The starting design was a 63-residue, three-helix minibinder directed at a CHC2 zinc finger domain-containing protein from Bacillus. All structures and binding changes described here were computed, and none was measured.

Target sequence: MAVDKGQLEKAREILIQEIPLSKYIRDNRLGNVDNESGKINCPVHDDSSPSFYYDDNLKTCNCFGCSVKGSVVELHYAIKRKTDDRYTQVKAVRDLSLKYKVKLPSLYERSVDAKPKHQLRPSKRRRHSDLNDEVMYKRKIEKLEYQIKFIEDVDIKLKLYKIIDDMWEGKKPPKDVYETLNKRIKNLS

Starting binder sequence: QSAEERSAEGAINVYEFVIDENRDRPPSEEDLELLKPIARYLASYSPELGEDVREVRDYFANR

Predicted starting complex, target first:
Amino acid sequence: MAVDKGQLEKAREILIQEIPLSKYIRDNRLGNVDNESGKINCPVHDDSSPSFYYDDNLKTCNCFGCSVKGSVVELHYAIKRKTDDRYTQVKAVRDLSLKYKVKLPSLYERSVDAKPKHQLRPSKRRRHSDLNDEVMYKRKIEKLEYQIKFIEDVDIKLKLYKIIDDMWEGKKPPKDVYETLNKRIKNLS
Amino acid sequence: QSAEERSAEGAINVYEFVIDENRDRPPSEEDLELLKPIARYLASYSPELGEDVREVRDYFANR
Repeated sequence: MAVDKGQLEKAREILIQEIPLSKYIRDNRLGNVDNESGKINCPVHDDSSPSFYYDDNLKTCNCFGCSVKGSVVELHYAIKRKTDDRYTQVKAVRDLSLKYKVKLPSLYERSVDAKPKHQLRPSKRRRHSDLNDEVMYKRKIEKLEYQIKFIEDVDIKLKLYKIIDDMWEGKKPPKDVYETLNKRIKNLS
Repeated sequence: QSAEERSAEGAINVYEFVIDENRDRPPSEEDLELLKPIARYLASYSPELGEDVREVRDYFANR
């Protein structure tokens, strides 16, 4: 499963519109921000005089001392990379979405168009999952469907029915994911 | 589409449900527990994907 670049860019654009740079800078104690635009010490590199510009209306920032530039997403990414050299753009988008409560589209490709990352693998082994395993799985799906009926929140119920539909189409979560989801649904009903 | 791809999609579907349920409130312990097997499976499919899920779980656990 790969990150969908188009969805990632859509998510980036949503975050840029929802999170003003001045708010981000203040929330993270990165400098004194009194206005929608201004000049502060760079939060990414250690400077002795202000070299970092931000503008809420343009939704851009730029440091002339260290070349960091872009939106609130690129700023957050650059700051996190100072202490975590494995930090990714996807993580930056997810972190900002969670902190500022911004709903985003799914960031991952549905597999109809995605090339798998795992390597090609051979034809099936002679490991017949016999008919009993398929029957038991279908009975587990039916149990989930039944329990979902008792969930009061219609929005949650509809989201869970969508998962059930995907499971009938063969998008079966692994056993331990399924078992934990089953416990969650029982607690919701 | 391979069985592994279908299982990864299934795990991602559950992951997205958990994230959506926890955007506006503190996460429940049950939702944090659900992210563990998701991260474990997705790491075996794509190490980067598993790491992303693990970081989100850690973020929730520290809120």

The binder's first helix lay across the target, with Phe17 against target Ile156, Leu160 and Ile163, and Asn13 hydrogen-bonded to target Arg110 and Asp166. The second helix ran along the target from Pro174 to Asn187, and the third faced target Lys91, Arg94 and Leu98. Each candidate was made from, and compared with, the best design so far, termed the incumbent.

## Candidate 1: position 59

Tyr59Gln replaced a third-helix ring that had rested on target Leu98. With this change, the binder was predicted to rank far above the starting design, and it became the incumbent. Gln59 hydrogen-bonded to target Asp95, while binder Val56 and Arg63 gained contacts with target Leu98. The slimmer amide probably suited the neighbouring acid and let the helix settle closer.

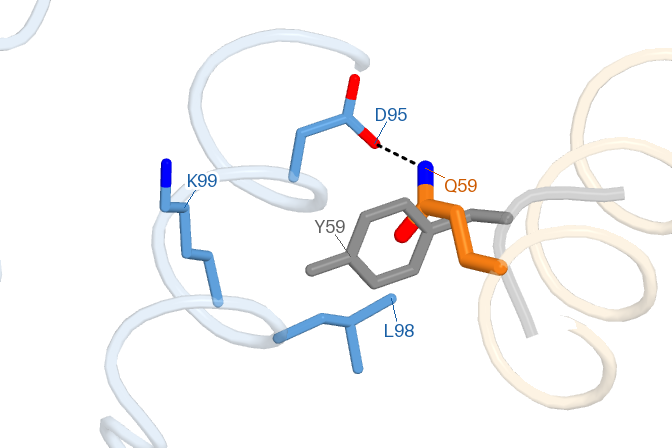
Tyr59Gln beside target Asp95, Leu98 and Lys99, with the old side chain gray, the new one orange and target residues blue. Here and below, any dashes link polar atoms that lie close in one sampled model; only those that persist from model to model count as bonds in the text.

## Candidate 2: positions 28, 46 and 55

Ser28Thr and Ser46Asp altered loop residues, the first grazing target Arg184 and the second lacking a steady partner. Glu55Asp shortened a third-helix acid paired with target Lys91. The set was expected to strengthen binding and was carried forward. Asp55 kept the salt bridge, Thr28 remained marginal and Asp46 brushed target Met1. Target Arg94 lost binder Asp52 but gained packing from Ile19. No single replacement could be credited.

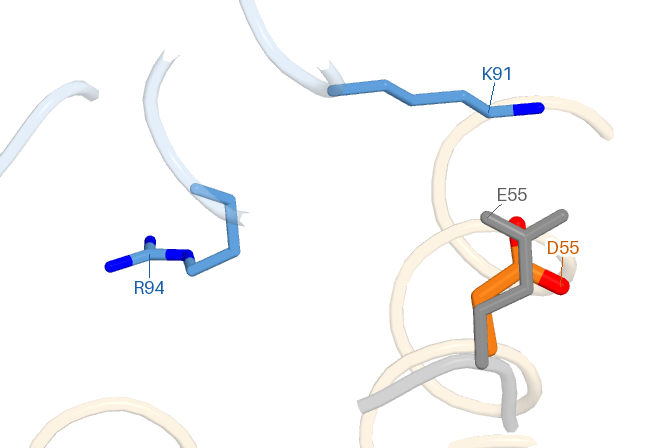
Glu55Asp with target Lys91 and Arg94.

## Candidate 3: positions 16, 24 and 48

Glu16Lys reversed a first-helix charge that had formed a salt bridge with target Arg110 and hydrogen bonds with Ser106 and the Leu107 backbone. Asp24Glu and Glu48Ala changed residues that only skimmed target Lys101 and Thr88, respectively. The predicted grip was looser than the incumbent's. The binder shifted, and none of the new side chains found a steady partner. Repulsion between Lys16 and target Arg110 was a plausible cause, though not isolated.

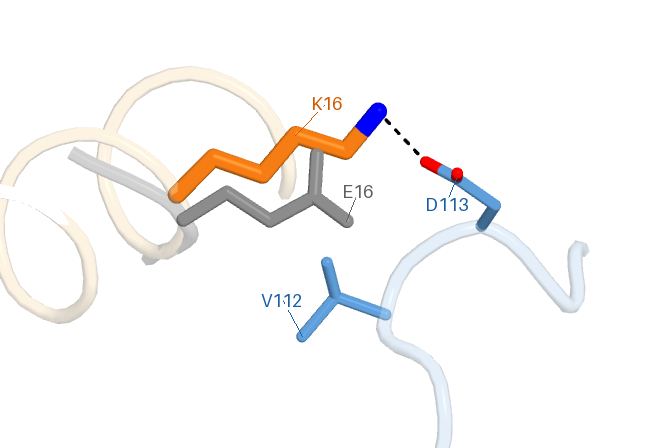
Overlay of Glu16Lys with target Val112 and Asp113.

## Candidate 4: position 23

Arg23Leu replaced a loop arginine that had hydrogen-bonded to target Ser97 and the Val102 backbone, packed along Lys101 to Lys103, and lain near the like-charged Arg94. The modelled binder likely ranked above the incumbent, and it took that place. Leu23 nestled against target Leu98, Lys101 and Lys103, and binder Gln59 also reached Leu98. Relief of charge repulsion and nonpolar packing against the leucine and lysine stems apparently outweighed the lost hydrogen bonds.

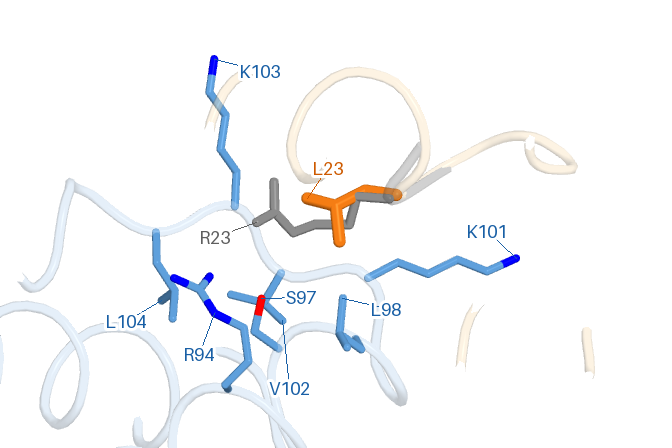
Arg23Leu among target Arg94, Ser97, Leu98 and Lys101 to Leu104.

## Candidate 5: positions 7, 37 and 42

Ser7Ala removed a first-helix hydroxyl bonded to the backbone of target Lys172. In the second helix, Pro37Leu changed a residue seated on target Asp176 and Val177, and Leu42Met one without a regular target contact. The combination was expected to weaken binding greatly and was dropped. The binder moved, leaving all three positions disengaged and separating its Arg6 and Glu9 from target Gly170 and Lys171. Loss of the serine anchor may have contributed.

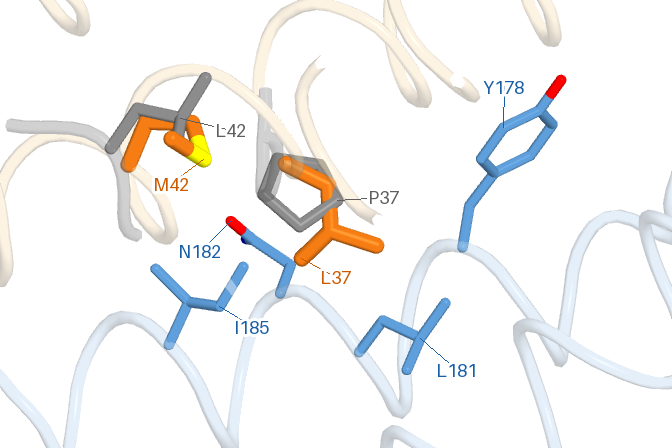
Overlay of Pro37Leu and Leu42Met with target Tyr178, Leu181, Asn182 and Ile185.

## Candidate 6: positions 23, 41 and 51

Leu23Glu put an acid in the loop position beside target Leu98. Tyr41Trp enlarged a second-helix ring lying on target Pro174, and Glu51Arg reversed a third-helix charge paired with target Arg86 and Lys91. The predicted grip was far looser, and no reliable placement emerged. Lost nonpolar packing, added bulk or an arginine facing two positive residues could each have been responsible.

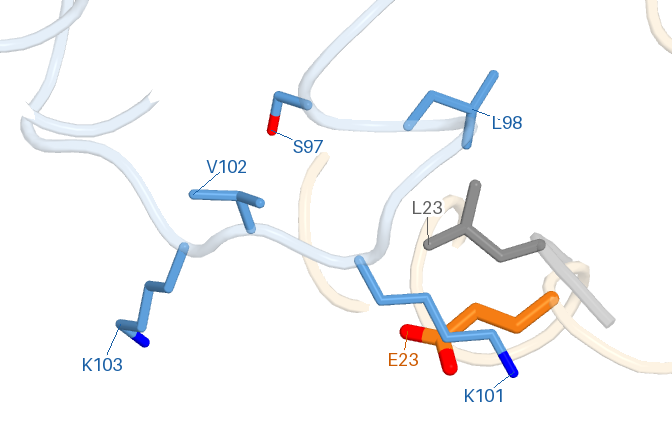
Leu23Glu with target Ser97, Leu98 and Lys101 to Lys103.

## Candidate 7: position 24

Asp24Tyr replaced a loop residue in slight contact with target Lys101. The binder was predicted to rank alongside the incumbent, which was retained. Tyr24 lay against the same lysine, but packing at this peripheral site evidently offered little advantage.

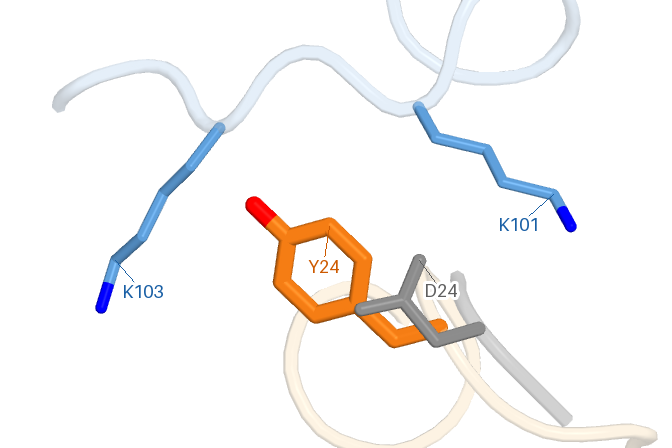
Asp24Tyr with target Lys101 and Lys103.

## Candidate 8: position 15

Tyr15Phe removed the hydroxyl from a first-helix ring that, in the incumbent, only grazed target Arg94 and Tyr108. The replacement was expected to weaken binding and was not kept. Phe15 made the same faint contacts, so these did not explain the loss. The hydroxyl had bonded to target Arg94 in the starting design and may still have suited these polar surroundings.

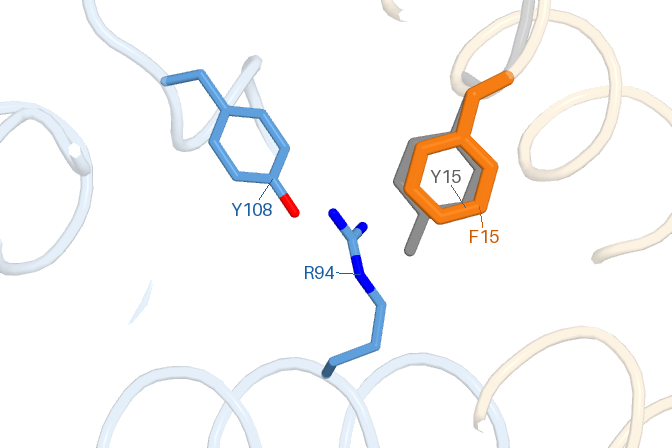
Tyr15Phe with target Arg94 and Tyr108.

## Candidate 9: positions 20, 22 and 37

Asp20Ser removed a first-helix acid lightly touching target Lys103 and Lys159, and Asn22Ala changed a nearby residue with no steady partner. Pro37Leu again replaced the proline on target Asp176 and Val177. The predicted grip was much looser than before. The binder was displaced, Leu37 lost contact and binder Glu9 parted from target Lys171. Removing a negative charge near two lysines may have mattered, but the effects could not be separated.

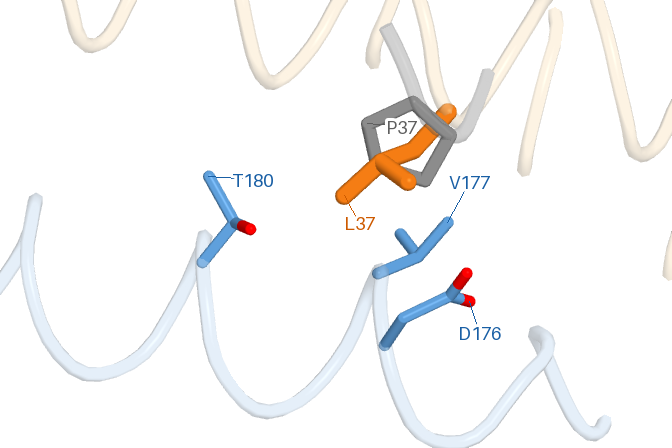
Pro37Leu with target Asp176, Val177 and Thr180.

## Candidate 10: position 33

Glu33His changed a second-helix residue at the fringe of target Thr180. The modelled binder ranked about level with the incumbent and was not adopted. His33 was equally marginal, suggesting that the interface depended little on this charge.

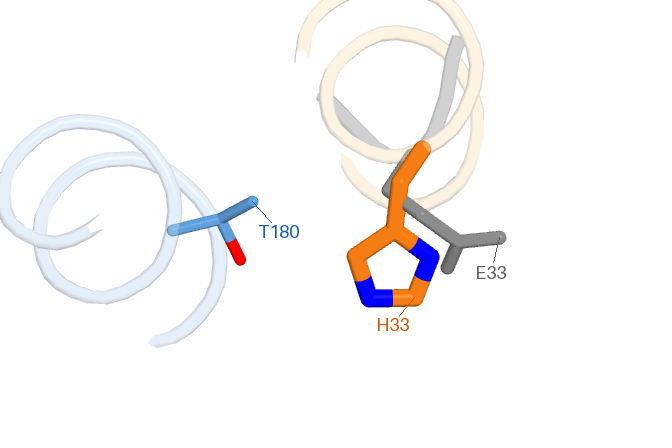
Glu33His with target Thr180.

## Candidate 11: positions 37, 52 and 62

Pro37Leu, over target Asp176 and Val177, was combined with two third-helix replacements. Asp52Glu lengthened an acid resting on target Lys91, and Asn62Ala trimmed a residue without a lasting target contact. Binding was expected to remain essentially unchanged, so the incumbent stayed. Leu37 preserved the proline's packing, Glu52 brushed target Val90, Lys91 and Tyr108, and binder Asp46 bonded to the backbone of target Met1. Leucine could therefore fit at position 37 and was probably not the sole cause of the losses in candidates 5 and 9.

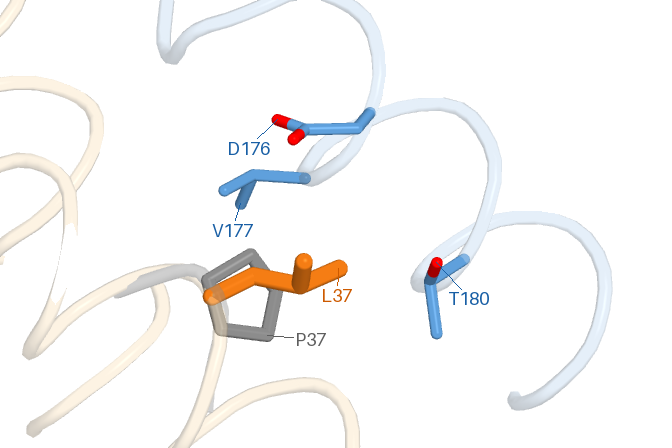
Pro37Leu alongside target Asp176, Val177 and Thr180.

## Candidate 12: position 21

Glu21Phe replaced a first-helix acid that had leaned on target Ile156 and formed a salt bridge with Lys159. The predicted grip was far looser, with no dependable binding orientation. Although phenylalanine is a natural partner for isoleucine, it could not pair with the lysine's charge and may have been too bulky.

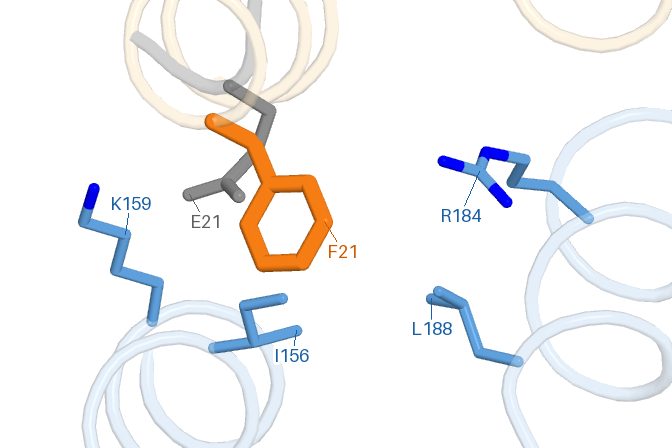
Overlay of Glu21Phe with target Ile156, Lys159, Arg184 and Leu188.

## Candidate 13: position 16

Glu16Leu placed a nonpolar side chain where the first helix had engaged target Ser106 and Arg110. The binder was predicted to rank far below the incumbent and could not be placed with confidence. Leucine could supply neither the hydrogen bond nor the salt bridge. Together with the lysine in candidate 3, this pointed to a need for the carboxylate.

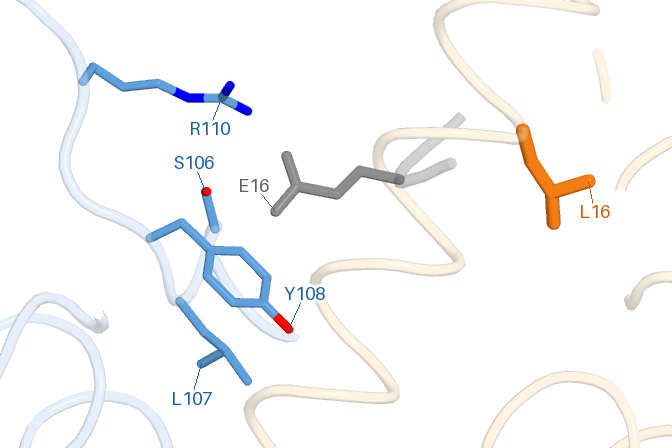
Overlay of Glu16Leu with target Ser106, Leu107, Tyr108 and Arg110.

## Candidate 14: positions 14, 25 and 33

Val14Ala shrank a first-helix residue packed against target Val177 and Leu181. Arg25Ser changed a loop residue with no steady partner, and Glu33Ile the residue skimming target Thr180. The set was expected to weaken binding sharply and was discarded. The binder slid to a different position, with all three new residues disengaged. Lost hydrophobic packing at position 14 was the likeliest explanation, although it was not tested alone.

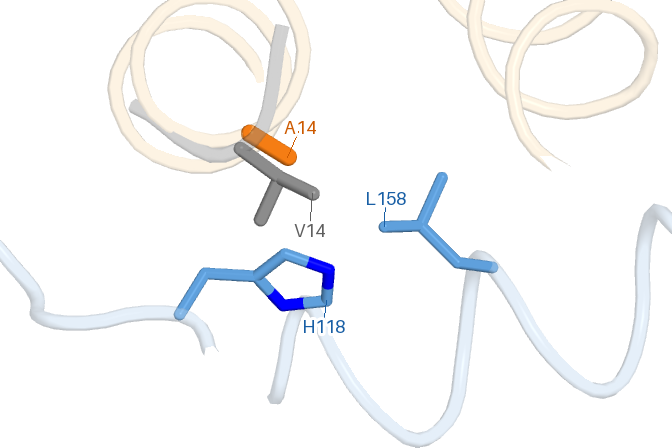
Overlay of Val14Ala with target His118 and Leu158.

## Candidate 15: positions 10, 16 and 30

Gly10Glu added a side chain where the first helix passed target Lys171 to Pro173. Glu16Leu again removed the partner of target Ser106 and Arg110, and Glu30Asn changed a second-helix residue contacting target Arg184 and Asn187. The predicted grip was much looser, and no credible complex was obtained. Glu16Leu alone had done as much, so the other two replacements could not be judged.

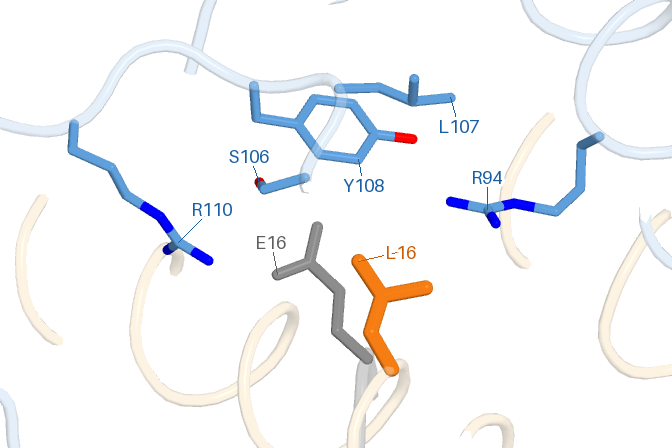
Overlay of Glu16Leu with target Arg94, Ser106 to Tyr108 and Arg110.

## Final design and target preferences

Candidate 4 was the best design overall, with a confidently modelled interface and far stronger predicted binding than the start. It carried Arg23Leu, Ser28Thr, Ser46Asp, Glu55Asp and Tyr59Gln.

Final binder sequence: QSAEERSAEGAINVYEFVIDENLDRPPTEEDLELLKPIARYLASYDPELGEDVRDVRDQFANR

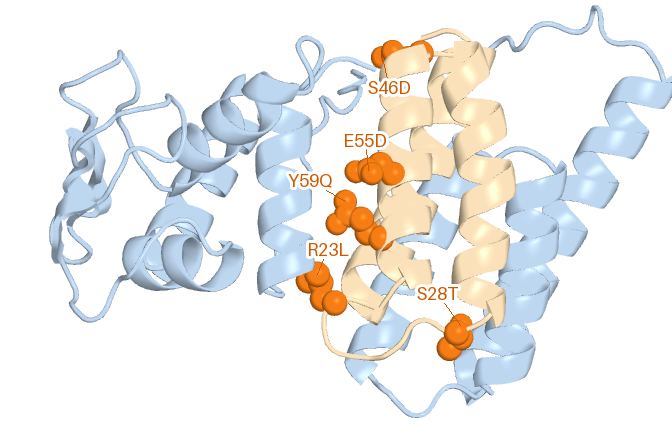
The final complex, with the target pale blue, the binder pale orange and side chains that differ from the start as orange spheres.

The predictions favored a binder that met this target's positive residues with acids, most clearly Glu16 at target Arg110 and Glu21 at target Lys159. Binder Glu9, Asp31 and Glu51 made further salt bridges. Single replacements supported glutamine at position 59 beside target Asp95, leucine at 23 beside target Leu98, and tyrosine over phenylalanine at 15. Binder Val14, Phe17, Leu34 and Ile38 supplied nonpolar packing, although their individual contributions were not isolated.

Positions 24 and 33 tolerated tyrosine and histidine, respectively, without predicted gain. The predictions argued against hydrophobic replacements for the acids at 16 and 21, and against arginine at 23, close to target Arg94. More tentatively, they disfavored shrinking Val14, removing the Ser7 hydroxyl or placing positive charges at 16 or 51.